User: The target is a dinitrogenase iron-molybdenum cofactor biosynthesis domain-containing protein from Thermofilum pendens: MKVLVPAVRVNDSLLLAPSADVCPLYAVYELEKGGFKLVKVVASRGSGSSALREAVESERPDIVIVPEAAEVRELEMLGVGVCRSRELEVEKALRELGGTPP

The starting binder is a nanobody: QVQLVESGGGLVQAGGSLRLSCAASGRTSSIRRVGWFRQAPGKERDIVAAITASSGSTYYADSVKGRFTISRDNAKNTVYLQMNSLKPEDTAVYYCNAQYDGRSGRYLLSSWGQGTQVTVSS

A model of the two together, with the target as the first chain:
Amino acid sequence: MKVLVPAVRVNDSLLLAPSADVCPLYAVYELEKGGFKLVKVVASRGSGSSALREAVESERPDIVIVPEAAEVRELEMLGVGVCRSRELEVEKALRELGGTPP
Amino acid sequence: QVQLVESGGGLVQAGGSLRLSCAASGRTSSIRRVGWFRQAPGKERDIVAAITASSGSTYYADSVKGRFTISRDNAKNTVYLQMNSLKPEDTAVYYCNAQYDGRSGRYLLSSWGQGTQVTVSS
């Protein structure tokens, strides 16, 4: 399962960005039975919703992880799956996703 | 757990019409939105039209407004795309997409059909 995460790098950690379309980075993970693997980190390209659209179209993820309060209308218009998380750290959000079958 | 099957594609002359069908099966009561997308060779997949399950609200891309109509038949679990005044630039593979609630409540899942080819000759 391919997962796209709007992210901010803080020291050696990745945190969920507060907004899916206003973020410096998109992290791409592969989620497999028993774990997850960081595939790549890409710089956000474009501005606002065009950056999110470009990342989703380029990576074609199965799910995008967003903060619980994030706006998701653009993701709905892209036809991509969405998972909402209250976790601040990307890796905790990924463990949460892997622990709850869709 | 939602399966989608498109049908109705084919070859048509410019100015002609086609109707695409997207038949849904499985957890169809959990569907929140159905959309039609298209992808021409060498291009990205773009939204064409969408319809919400709750209100029946519709969306159309600017390039198809006034020519294409999305509708649904709840009894048949089928969404249609009526395509009129077809142009050569409408040539693409058309995909049906459904977004539906997951079992855990935090997920909005996505399913895609296999696609149906539409070719508009000049």
């Amino acid at each position: 399962m391919k997962v796209l995460v709007p992210a901010v790098r803080v020291n050696d950690s990745l945190l969920l960005a507060p907004s899916a379309d206003v973020c410096p980075l998109y992290a791409v993970y592969e989620l497999e039975k028993g774990g997850f693997k960081l595939v790549k980190v890409v710089a956000s390209r474009g501005s606002g919703s065009s950056a999110l659209r470009e990342a989703v179209e380029s990576e074609r993820p199965d799910i995008v992880i967003v903060p619980e309060a994030a706006e998701v209308r653009e993701l709905e218009m892209l036809g991509v799956g969405v998972c909402r998380s209250r976790e601040l750290e990307v890796e905790k959000a990924l463990r949460e996703l892997g622990g709850t079958p869709p | 757990q939602v399966q989608l099957v498109e049908s109705g594609g084919g070859l048509v002359q410019a100015g002609g019409s086609l109707r695409l069908s997207c038949a849904a099966s499985g957890r169809t009561s959990s569907i929140r939105r159905v959309g039609w997308f298209r992808q021409a060779p060498g291009k990205e997949r773009d939204i064409v039209a969408a319809i919400t399950a709750s209100s029946g609200s519709t969306y159309y891309a600017d390039s198809v407004k006034g020519r294409f109509t999305i509708s649904r038949d709840n009894a048949k679990n089928t969404v249609y795309l009526q395509m009129n005044s077809l142009k050569p630039e409408d040539t693409a593979v058309y995909y049906c997409n459904a977004q539906y609630d997951g079992r855990s409540g935090r997920y909005l899942l996505s399913s895609w059909g296999q696609g149906t080819q539409v070719t508009v000759s000049s």

Where do they meet?

Expert: The nanobody's CDR3 runs along target residues Gly79 to Arg84 and reaches Glu96 through Pro102, while its framework covers Met77 and Leu78 and approaches Arg53, Glu57 and Arg60. Numbering is sequential along each chain, not an antibody scheme. All structures and outcomes here are computed, with no experimental confirmation.

User: In CDR3, Leu108 makes a backbone hydrogen bond with target Val82, and Ser110 bonds to Gly79's backbone and rests against Val80. How do L108T and S110A together affect binding?

Expert: Positively, the prediction says, making this variant the current lead. Thr108 keeps the backbone bond, and Ala110 keeps only the Val80 contact. A small nonpolar group may suit that spot, but neither change can take sole credit.

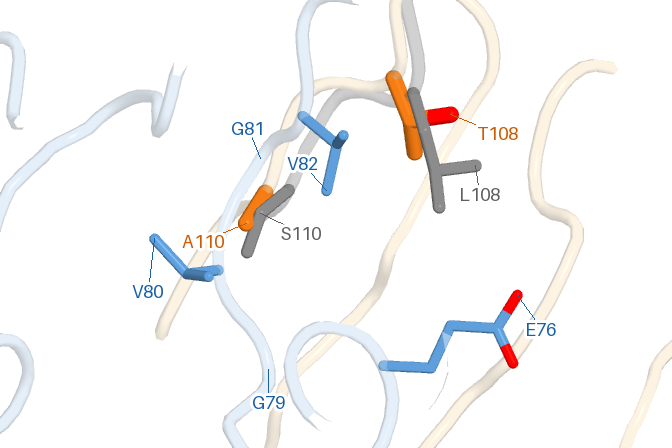
L108T and S110A near target Gly79, Val80 and Val82, with old side chains gray, new ones orange and target residues blue. The close-ups each come from a single predicted structure, whose polar contacts are dashed; the text goes by what most predictions agree on, which may be fewer bonds.

User: Binder Asn97 lies against target Gly79 and hydrogen-bonds to its backbone. Does N97M favour or disfavour the complex?

Expert: It is strongly disfavoured in the model, which finds no reliable arrangement. Methionine probably cannot replace the short amide's bond.

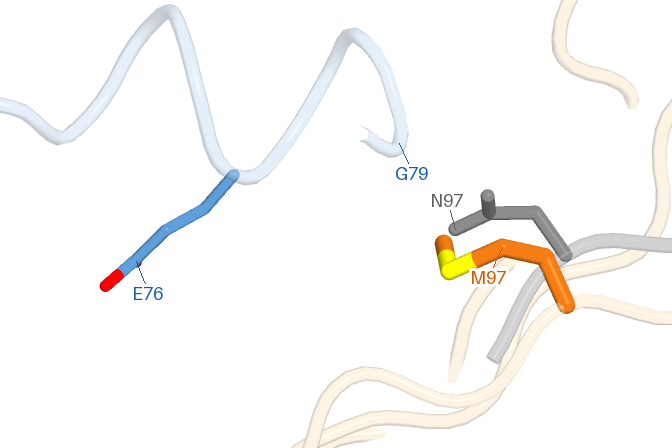
N97M near target Glu76 and Gly79.

User: Binder Arg103 touches target Pro102 and bonds to its backbone. Arg106 pairs backbones with Arg84 and forms a salt bridge with Glu96. Should R103S with R106Y be avoided?

Expert: Not necessarily; the pair is predicted to be neutral, and the lead stays. Ser103 bonds to the Pro101 and Pro102 backbones, while Tyr106 only grazes the target. The salt bridge may be dispensable, or the changes may offset each other.

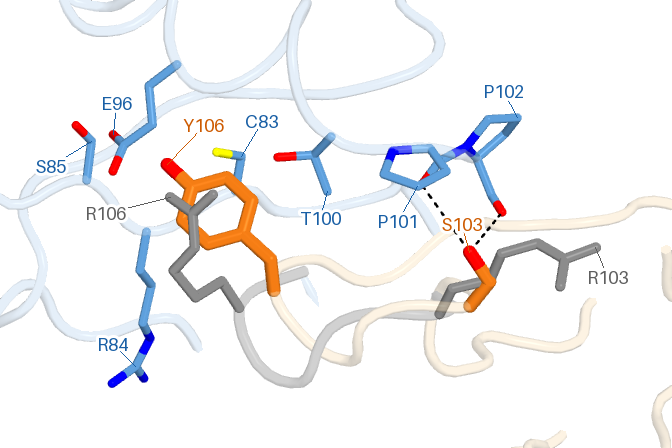
R103S and R106Y near target Arg84, Glu96, Pro101 and Pro102.

User: In the current lead, CDR1's Arg33 only brushes target Glu76 and Met77. Is R33T deleterious?

Expert: Yes, predicted binding falls. Thr33 makes no lasting contact, and binder Gln99 shifts its backbone partner from Val80 to Glu76. Arginine's reach and charge near the acidic Glu76 may matter despite the light contact.

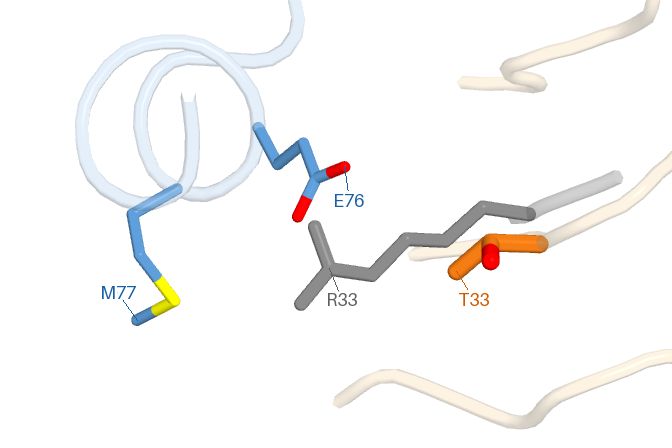
R33T near target Glu76 and Met77.

User: Binder Tyr107 sits against target Cys83, Thr100 and Pro102 and bonds to Pro101's backbone. Does Y107M make a better, worse or equivalent binder?

Expert: A better one by prediction, and it becomes the current lead. Met107 contacts Cys83, Leu97 and Thr100. A flexible hydrophobic chain plausibly fits this largely nonpolar patch better than a rigid ring.

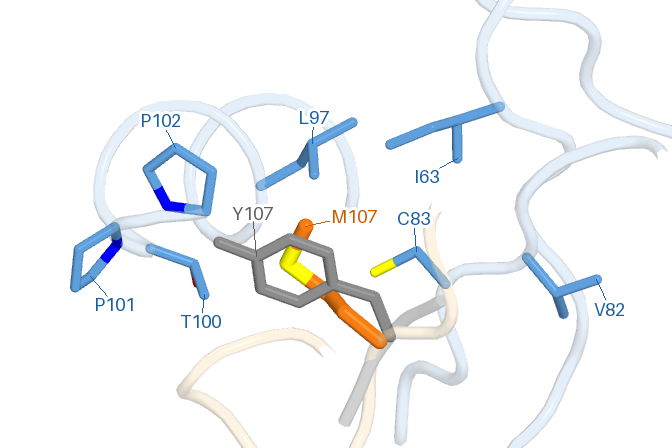
Y107M near target Cys83, Leu97, Thr100 and Pro102.

User: Binder Ala110 rests on target Val80. What is the impact of A110S?

Expert: Strongly negative, most likely. The modelled nanobody docks differently, with Ser110 against Gly81. The starting design accommodates serine, so its cost seems to depend on the neighbouring changes at 107 and 108.

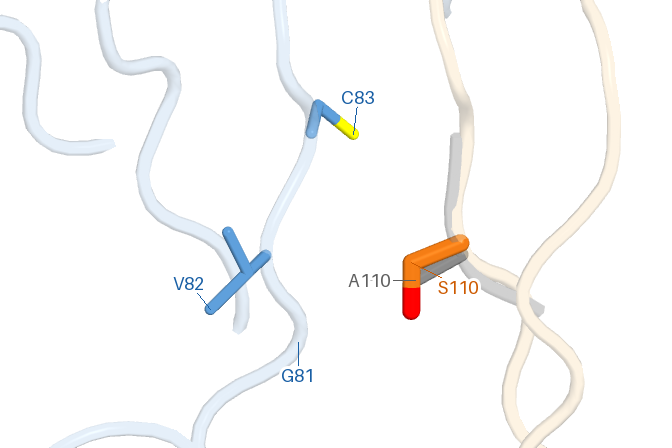
A110S near target Gly81, Val82 and Cys83, with the designs superimposed.

User: Back at binder Arg33, on the fringe of Glu76 and Met77, is complex formation favoured by R33L?

Expert: It is predicted to be heavily disfavoured, with no dependable docking. Like threonine, leucine lacks the length and positive charge that may suit Glu76.

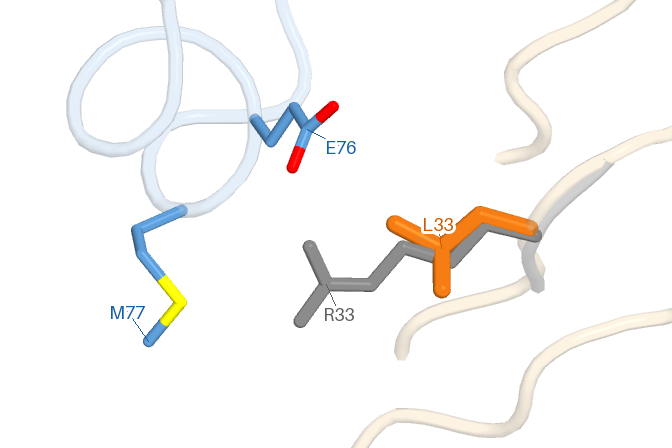
R33L near target Glu76 and Met77, with the designs superimposed.

User: Should R33Y with T108N be avoided? They replace that same arginine and the threonine paired with target Val82's backbone.

Expert: Yes, expected binding drops sharply, and no convincing complex emerges. Losing arginine could explain it, but the contribution of Asn108 cannot be separated.

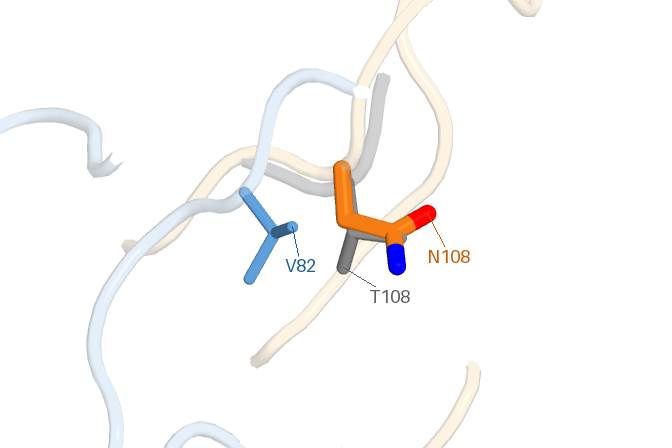
T108N near target Val82, with the designs superimposed.

User: Is N97L deleterious, given binder Asn97's hydrogen bond to target Gly79?

Expert: Yes, severely, in the prediction. The nanobody moves, leaving Leu97 grazing target Val10 and Leu15. Neither leucine nor methionine offers a side-chain hydrogen bond to Gly79, suggesting that this bond anchors the interface.

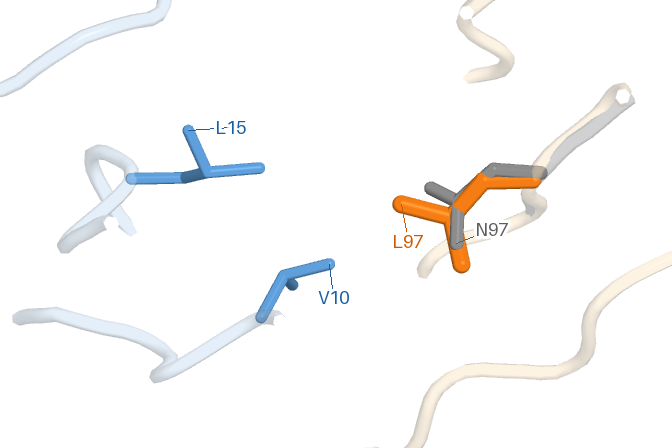
N97L near target Val10 and Leu15, with the designs superimposed.

User: How does A110I compare, at the binder's contact with target Val80?

Expert: It is a far worse predicted binder, with no trustworthy placement. The branched side chain is probably too bulky there.

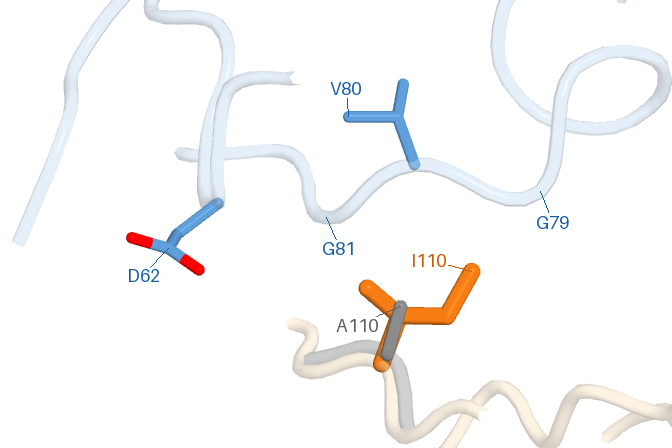
A110I near target Gly79, Val80 and Gly81, with the designs superimposed.

User: And the impact of A110N, replacing the same alanine against Val80?

Expert: Very negative, most likely. Asn110 touches Gly79 and bonds to Val80's backbone, while framework contacts around target Arg60 rearrange. The new bond apparently cannot make up for a larger, polar group here.

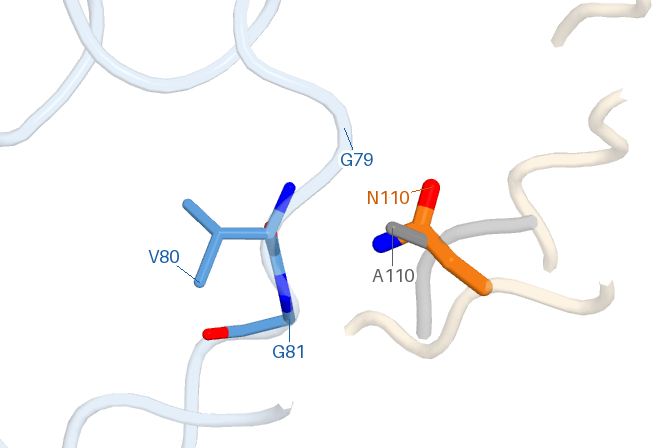
A110N near target Gly79, Val80 and Gly81.

User: CDR3's Gln99 touches target Gly79 and bonds to Val80's backbone. Does Q99L favour or disfavour the complex?

Expert: The model favours it, and this variant becomes the current lead. Leu99 gives up the bond and lies against Glu76 and Gly79. Nonpolar packing seems worth more here than the amide.

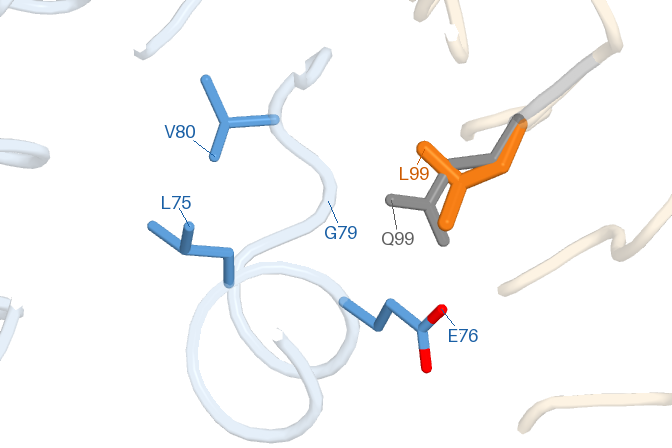
Q99L near target Glu76, Gly79 and Val80.

User: CDR2's Tyr59 leans on target Met77. Should Y59R be avoided?

Expert: Not necessarily; predicted binding holds, and the lead is unchanged. Arg59 has no stable contact, so the tyrosine's packing probably contributes little.

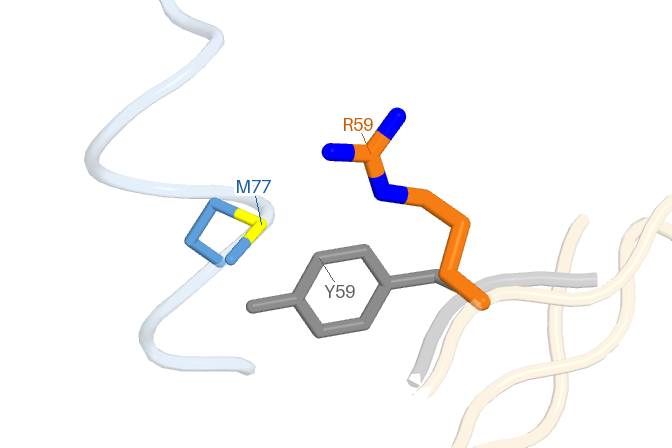
Y59R near target Met77.

User: Binder Arg103 rests on target Pro102, with a bond between their backbones. Is R103L deleterious?

Expert: No, it is computed to be neutral and is not carried forward. Leu103 keeps both interactions, which apparently need no charge.

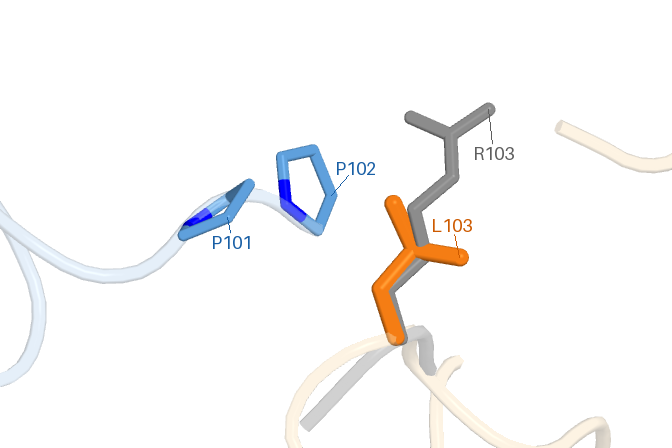
R103L near target Pro101 and Pro102.

User: CDR1's Arg27 skims target Pro102, and Ala110 sits on Val80. Is R27N with A110M better, worse or equivalent?

Expert: Much worse, by prediction. The nanobody reorients, with Met110 on Val82 and Asn27 making no persistent contact. Crowding at 110 would fit the other variants, though R27N may contribute.

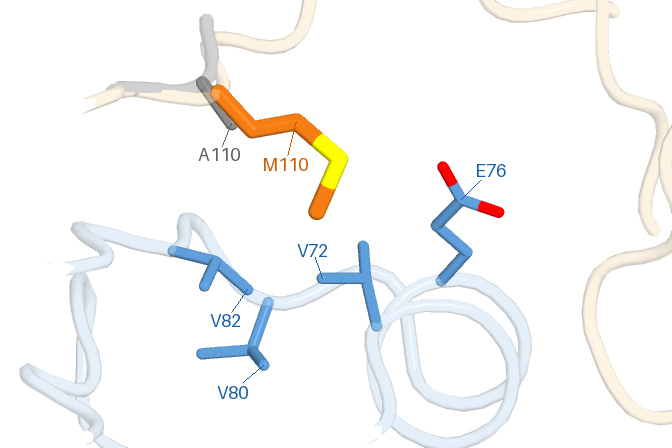
A110M near target Val80 and Val82, with the designs superimposed.

User: What impact does A110Y alone have at that Val80 contact?

Expert: A strongly negative one, most likely. The model settles on no credible complex, presumably because the ring has no room.

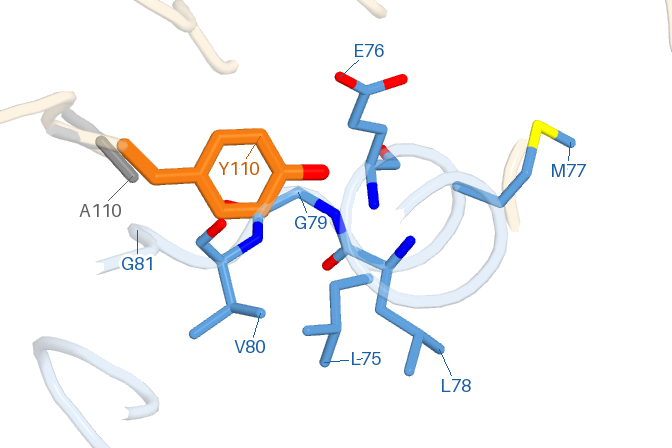
A110Y near target Gly79, Val80 and Gly81, with the designs superimposed.

User: Binder Thr108 pairs its backbone with target Val82. Does T108H favour or disfavour the complex?

Expert: It is predicted to disfavour it. His108 keeps the backbone bond, but Met107 loses target Cys83, and Arg106 shifts toward Glu68 and the like-charged Arg86. The ring may disturb its neighbours' fit.

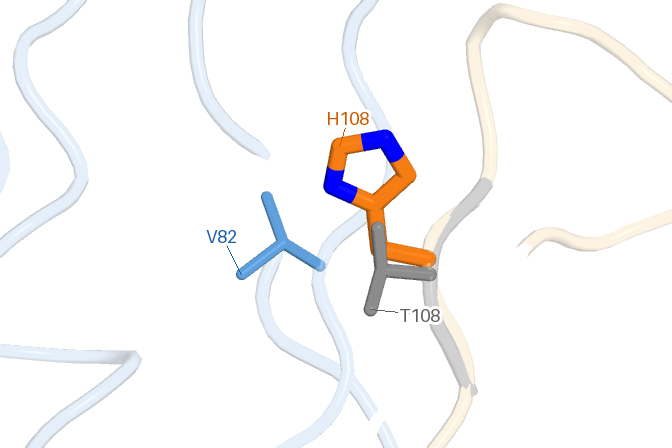
T108H near target Val82.

User: Which design is best overall?

Expert: The one carrying Q99L, Y107M, L108T and S110A, which has a confidently modelled interface and far better predicted binding than the start: QVQLVESGGGLVQAGGSLRLSCAASGRTSSIRRVGWFRQAPGKERDIVAAITASSGSTYYADSVKGRFTISRDNAKNTVYLQMNSLKPEDTAVYYCNALYDGRSGRMTLASWGQGTQVTVSS

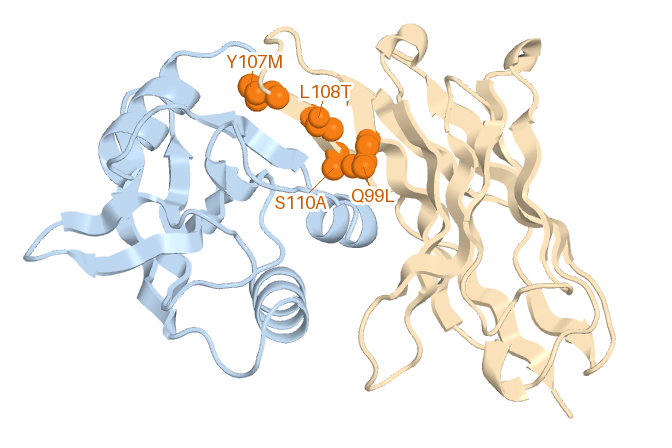
The final complex, with the target pale blue, the binder pale orange and side chains that differ from the start as orange spheres.

User: So what does this target want from a binder?

Expert: The predictions favour a CDR3 lying closely along target Gly79 to Arg84. On the binder, they favour Asn97 bonding to Gly79, leucine at 99 against Glu76 and Gly79, and flexible, hydrophobic methionine at 107 against Cys83, Leu97 and Thr100. Position 108 pairs backbones with Val82, and compact threonine fares better than histidine. Position 110 needs tiny, nonpolar alanine against Val80, and Arg33 is best kept near Glu76.

Framework Phe37, Ile47 and Trp112 cover target Met77 to Gly79, though no variant tests them. Binder positions 59 and 103 look tolerant, and possibly 106. The changes the predictions warn against are hydrophobic replacements at 97, loss of arginine at 33, and anything larger or more polar than alanine at 110.